Binder design against a DksA/TraR-type zinc finger protein

The target is a zinc finger DksA/TraR C4-type domain-containing protein from Candidatus Magasanikbacteria.

Target sequence: MNSPLSKEFLADIKKALDEQKTRLTNQLAEFTNKESGTAFPSYGEGEDESAEEVATYDANLQLVDTLNSEMRDVVDSMSRFEKGTYGVCKYCQKPIDEQRLRARPTSSSCVACKKALTQEL

Starting minibinder sequence: SPLAAVQRINRLREAATNALDDAIEAGGGRVPAAVRIDLSTMDLLNSMQERTARRILRKRRRLSRRSHQ

The two are predicted to dock like this:
């Protein structure tokens, strides 16, 4: 299934995905620390943790979860490029609006499907 | 606080995406001028996220030094 997207548009998107992957990789490396030397302190090894320590740990965890989720989306989108399905809604199989893809290159659904899914709260 | 900042950035990103989707729907699938503003918004949110990440890392280093004193 081929999208009506131009080669120039797809090249712009591929560049954006590559840049996003690089950004996420660099950020995650700083937090997972195997290569940075800024290891997060071990909790529970001794004294009571302060409220600031707990809040910093929670912020760290939330940000890493966000970054991991974004990385998964990037990898999935790159897979769609290789399969030839990039820019096609995974639910209704219609093309995803070009401006959605420019704003969020990892979009996998069209506006209508996204809204239908989120309205079933 | 850094946690509040992370949560606020995530909510703003979702809100910006929702605003774009509404604009696309209202314009019948065509590209309105507001799309350019949404792209600048995404760049701003990425910058805010990077700054917040640096704040968290700085606090981690500071707290690590305090726990060893």
């Amino acid at each position: 299934m081929n999208s009506p997207l131009s080669k120039e548009f797809l090249a712009d998107i591929k560049k954006a995905l590559d840049e996003q992957k690089t950004r996420l990789t660099n950020q995650l490396a700083e937090f997972t620390n195997k290569e940075s030397g800024t290891a997060f302190p071990s909790y529970g090894e001794g004294e009571d943790e302060s409220a600031e320590e707990v809040a910093t740990y929670d912020a760290n965890l939330q940000l890493v979860d966000t970054l991991n989720s974004e990385m998964r989306d990037v990898v999935d989108s790159m897979s769609r490029f290789e399969k030839g399905t990039y820019g096609v809604c995974k639910y209704c199989q219609k093309p995803i609006d070009e401006q959605r893809l420019r704003a969020r290159p990892t979009s996998s659904s069209c506006v209508a499907c996204k809204k239908a899914l989120t309205q079933e709260l | 606080s850094p946690l509040a900042a992370v949560q606020r950035i995530n909510r703003l990103r979702e809100a910006a995406t929702n605003a774009l989707d509404d604009a696309i729907e209202a314009g019948g699938g065509r590209v309105p001028a507001a799309v350019r503003i949404d792209l600048s918004t995404m760049d701003l949110l990425n910058s805010m996220q990077e700054r917040t990440a640096r704040r968290i890392l700085r606090k981690r280093r500071r707290l690590s030094r305090r726990s060893h004193q």

All structures and binding effects described here come from computation, not from measurement.

1. What does p.Leu39Ala do in the binder's second helix, where the leucine only grazes the target's Arg102 and Ala103? Prediction: The candidate is predicted to bind more tightly and becomes the running best. Ala39 makes no lasting contact with the target. Removing bulk that contributes little may let the neighboring surfaces settle together, though the contacts do not show this.

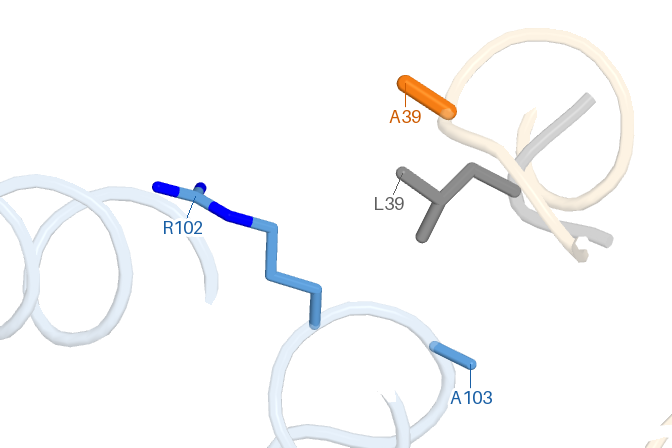
The p.Leu39Ala site near target Arg102 and Ala103, with the old side chain gray, the new one orange and target residues blue. These views use one predicted model apiece and draw its polar contacts as dashes; only those that persist from model to model count as bonds in the text.

2. Binder Leu63, in the second helix, rests against target Glu53 and Thr56. What follows from p.Leu63Asn? Prediction: The mutation is computed to be unfavorable. Asn63 keeps the contact with Glu53 but loses Thr56, probably because a small polar side chain covers this surface less well than leucine.

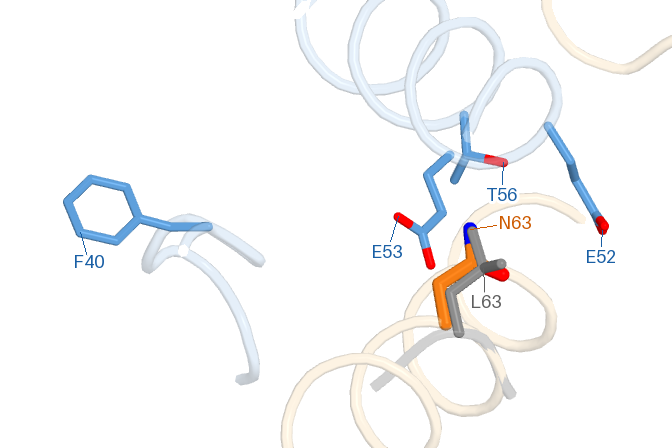
Close-up of p.Leu63Asn with target Phe40, Glu52, Glu53 and Thr56.

3. How does p.Asn46His fare, given that this second-helix asparagine lies against target Arg23 and hydrogen-bonds to it? Prediction: Predicted affinity is much lower. His46 keeps both interactions, but binder Gln49 loses its hydrogen bond to Arg23, and binder Gln7 its bond to target Gln62. The larger ring may shift the fit, although the contacts hardly explain so large a drop.

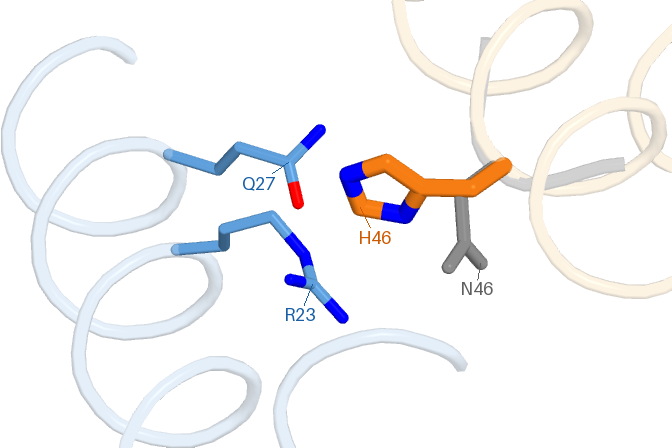
Close-up of p.Asn46His with target Arg23 and Gln27.

4. What happens when p.Leu63Phe replaces the leucine beside target Glu53 and Thr56 with an aromatic ring? Prediction: The swap is predicted to be harmless but no real gain, so leucine stays. Phe63 retains both contacts and reaches target Glu52, while binder Arg60 gains a hydrogen bond to the backbone of target Phe31. Either large hydrophobic residue seems able to cover this patch.

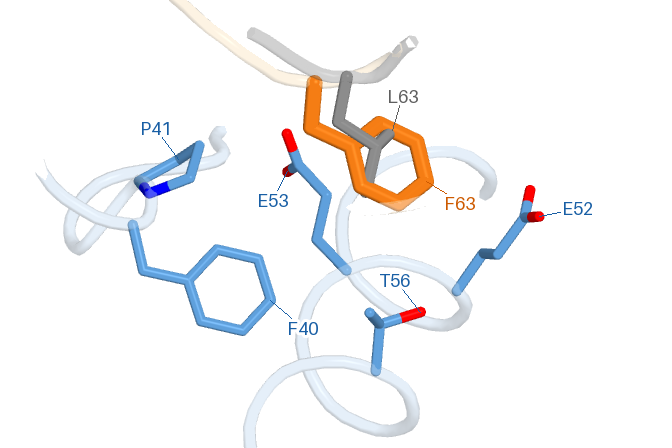
Close-up of p.Leu63Phe with target Phe40, Pro41, Glu52, Glu53 and Thr56.

5. In the binder's first helix, Asp21 forms salt bridges with target Arg100 and Lys114 and touches Val111. What is the effect of p.Asp21Leu? Prediction: It is predicted to be very harmful, and the candidate cannot be placed reliably on the target. Leucine is similar in shape but cannot pair with the positive charges, which likely removes an anchor.

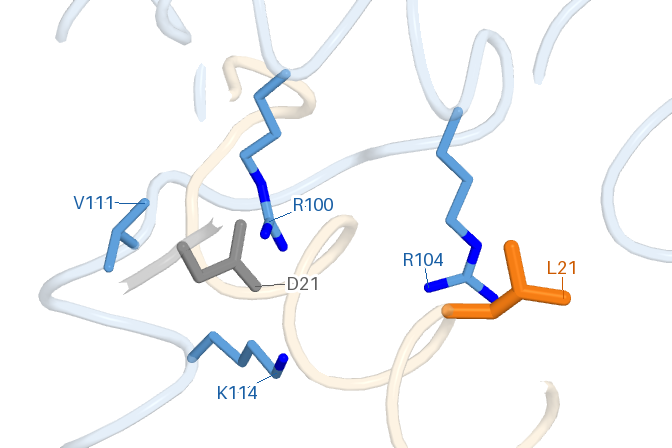
The p.Asp21Leu variant laid onto the earlier design's pose, with target Arg100, Arg104, Val111 and Lys114.

6. What comes of p.Val6Ile, where the first-helix valine sits against target Gln62 and Leu63? Prediction: This candidate is predicted to bind more weakly. Ile6 additionally touches target Ala59, but the hydrogen bonds from binder Gln7 to target Gln62 and from binder Asn46 to target Arg23 disappear. The site may already be snug, so that an extra methyl group nudges the helices out of place.

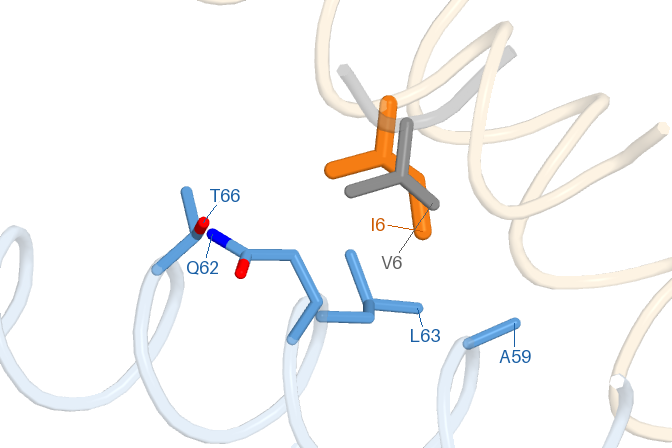
Close-up of p.Val6Ile with target Ala59, Gln62, Leu63 and Thr66.

7. How does p.Leu63Thr compare with the leucine that meets target Glu53 and Thr56? Prediction: The mutation is computed to be unfavorable. Like asparagine, threonine touches Glu53 but no longer reaches Thr56. Leucine and phenylalanine both do, which suggests that the position needs hydrophobic reach.

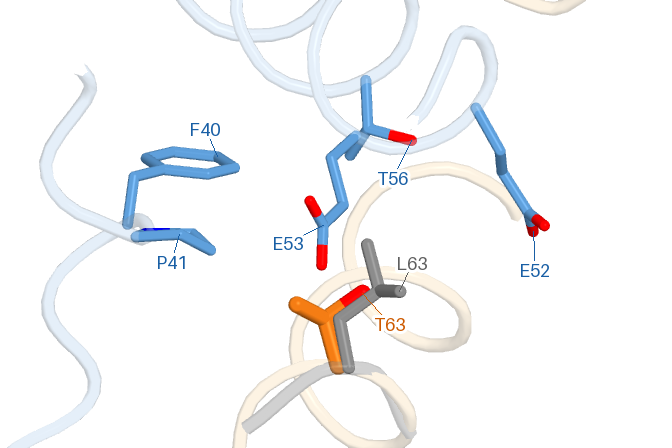
Close-up of p.Leu63Thr with target Phe40, Pro41, Glu52, Glu53 and Thr56.

8. Binder Asp21 pairs with target Arg100 and Lys114, next to Val111. What does p.Asp21Glu, a longer side chain of the same charge, bring? Prediction: Predicted affinity falls sharply, and no dependable bound arrangement emerges. Taken with the leucine result, this suggests that the site needs both a negative charge and the short reach of aspartate.

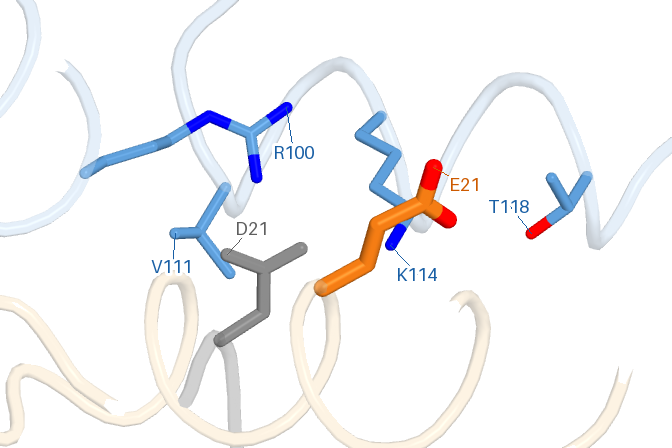
The p.Asp21Glu variant laid onto the earlier design's pose, with target Arg100, Val111, Lys114 and Thr118.

9. Near the start of the first helix, binder Leu3 nestles against target Asp58, Ala59 and Gln62. What is the result of p.Leu3Phe? Prediction: The candidate is predicted to bind much more weakly, and its position on the target is uncertain. A rigid ring may be too bulky for this stretch of target helix, though there are no trustworthy contacts to confirm it.

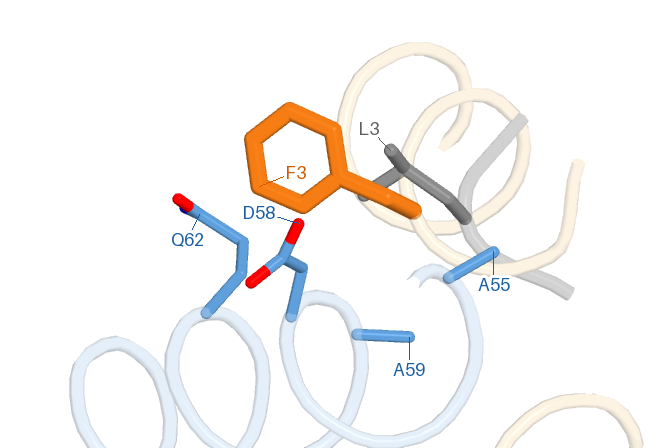
Close-up of p.Leu3Phe with target Ala55, Asp58, Ala59 and Gln62.

10. Binder Gln7 hydrogen-bonds to target Gln62, and binder Leu57, in the second helix, leans on target Glu30 and Phe31. How does p.Gln7Lys + p.Leu57Met turn out? Prediction: Together the mutations are predicted to be harmful. Lys7 finds no stable partner, Met57 keeps the leucine's contacts, and binder Gln49 loses its hydrogen bond to target Arg23. The more flexible methionine may fit less firmly, but the effects of the two mutations cannot be separated.

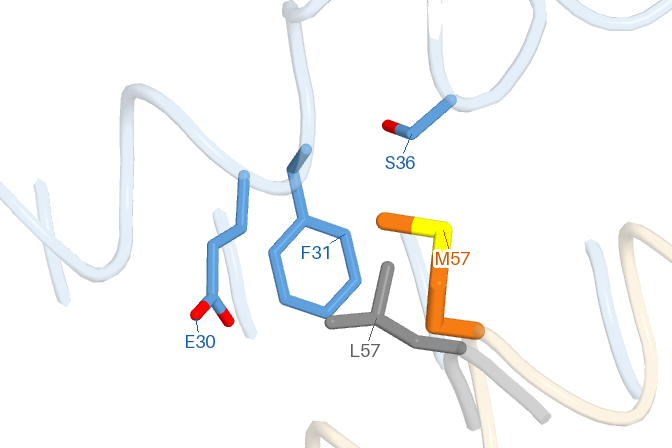
Close-up of p.Leu57Met with target Glu30, Phe31 and Ser36.

11. What about p.Pro2Val + p.Asn10Ser in the first helix, where the proline brushes target Ala59 and the asparagine hydrogen-bonds to target Thr66? Prediction: Predicted affinity is lower. Val2 sits against Ala59, but Ser10 loses the bond to Thr66, and binder Leu3, Val6 and Gln7 all let go of target Gln62. Serine may be too short, or replacing proline may alter the helix's start; either could loosen this end.

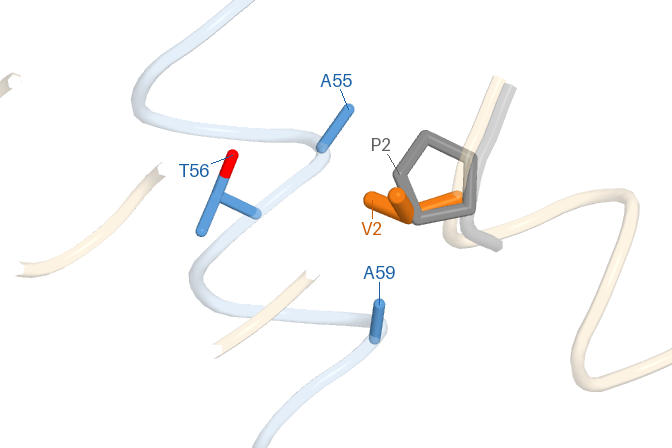
Close-up of p.Pro2Val with target Ala55, Thr56 and Ala59.

12. Binder Arg36, in the second helix, makes only glancing contact with target Gln99. What does p.Arg36Ser change? Prediction: Predicted affinity is about the same, and the running best keeps its arginine. Ser36 has no persistent target contact, so this position probably contributes little.

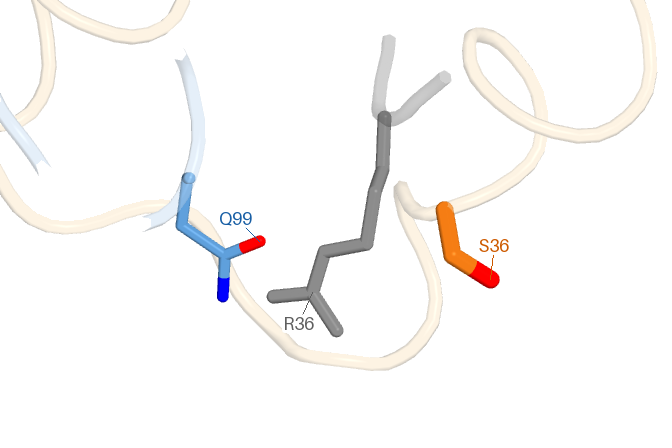
Close-up of p.Arg36Ser with target Gln99.

13. Binder Val6 touches target Gln62 and Leu63, while binder Arg66, late in the second helix, skims target Ser50, Glu52 and Glu53. What follows from p.Val6Thr + p.Arg66Val? Prediction: The pair is computed to be strongly unfavorable, and the complex cannot be modelled with confidence. Threonine puts a hydroxyl into a hydrophobic contact, and valine removes a positive charge near acidic residues. Either or both could be responsible.

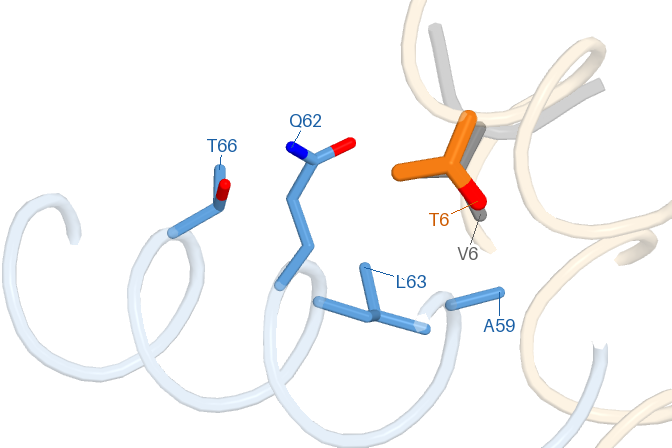
Close-up of p.Val6Thr with target Ala59, Gln62, Leu63 and Thr66.

14. How does p.Leu3Asp + p.Arg36Lys fare, with the leucine against target Asp58, Ala59 and Gln62 and the arginine just reaching target Gln99? Prediction: The candidate is predicted to bind far more weakly. Asp3 still touches Ala59 but brings its negative charge near Asp58, and Lys36 holds no contact. Since position 36 tolerates serine, repulsion and lost packing at position 3 are the likelier cause, though aspartate is not tested alone.

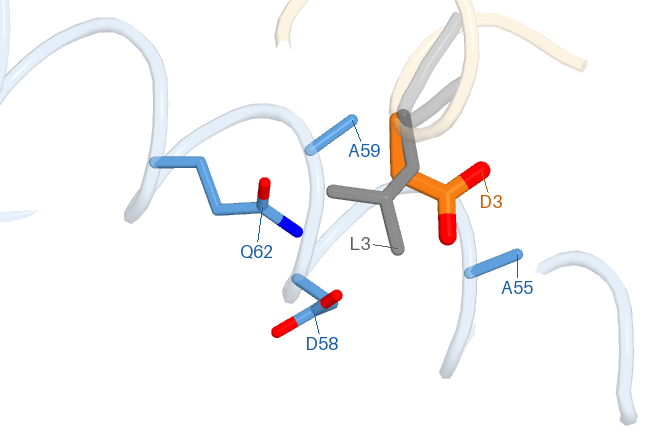
Close-up of p.Leu3Asp with target Ala55, Asp58, Ala59 and Gln62.

15. Neither Asp43 nor Ser67, both in the binder's second helix, has a lasting target contact. What does p.Asp43Arg + p.Ser67His do? Prediction: The pair is predicted to be helpful, and both mutations join p.Leu39Ala in the running best. His67 hydrogen-bonds to target Glu53, while Arg43 stays out of contact. Elsewhere, binder Thr17 gains a hydrogen bond to target Arg104, binder Arg13 no longer sits near the similarly charged target Arg23, and some packing around target Gln99, Ala103 and Val111 is rearranged. The new bonds plausibly help, but neither mutation can be credited alone.

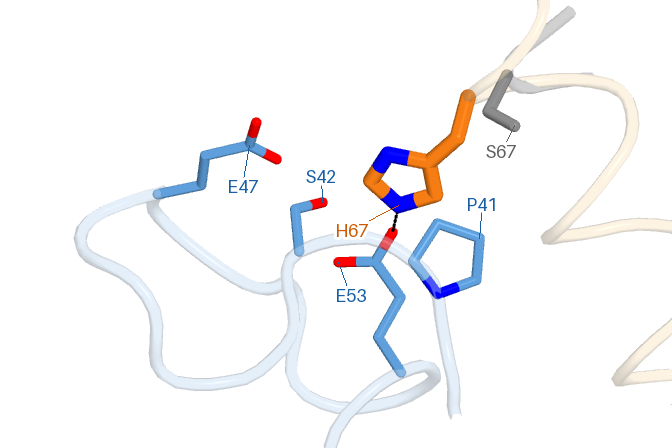
Close-up of p.Ser67His with target Pro41, Ser42, Glu47 and Glu53.

16. What is the effect of p.Gln7Arg on the first-helix glutamine that hydrogen-bonds to target Gln62? Prediction: Predicted affinity is essentially unchanged, and glutamine stays. Arg7 makes no stable contact, so the bond appears dispensable. Its loss in earlier candidates may therefore be a sign of a shifted fit more than a cause of weaker predicted binding.

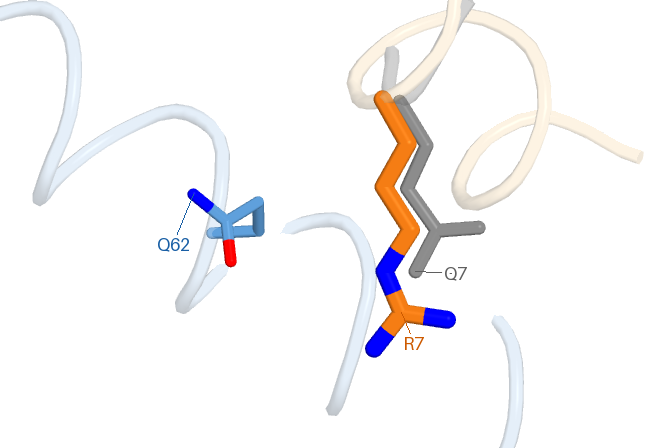
Close-up of p.Gln7Arg with target Gln62.

The overall best is candidate 15, carrying p.Leu39Ala + p.Asp43Arg + p.Ser67His. It is predicted to bind much more tightly than the starting design, with a confidently modelled interface.

Final sequence: SPLAAVQRINRLREAATNALDDAIEAGGGRVPAAVRIDASTMRLLNSMQERTARRILRKRRRLSRRHHQ

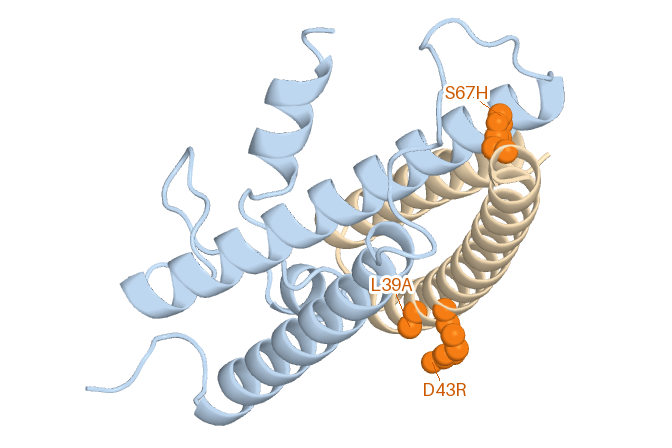
The final complex, with the target pale blue, the binder pale orange and side chains that differ from the start as orange spheres.

What does this target want from a binder? On the first helix, the predictions favor closely fitted aliphatic residues, Leu3 and Val6, against the target helix spanning Asp58 to Leu63, with binder Asn10 bonding to target Thr66. They strongly favor Asp21, a short acidic side chain between target Arg100 and Lys114. Binder Asp22 and Glu25 pair with target Lys115, and binder Asp38 with target Arg104, though these are not varied.

On the second helix, binder Ala53, Ile56 and Leu57 gather around target Phe31, binder Lys59 pairs with target Glu52, and binder Arg60 bonds to the target's backbone and Asn60. The predictions favor a large hydrophobic residue at binder position 63, alanine over leucine at 39, and Arg43 together with His67. Positions 7 and 36 show some freedom.

The changes to avoid, by these predictions, are extra bulk at binder positions 3 and 6, histidine at 46, small polar residues at 63, a longer or uncharged side chain at 21, and probably a negative charge facing target Asp58.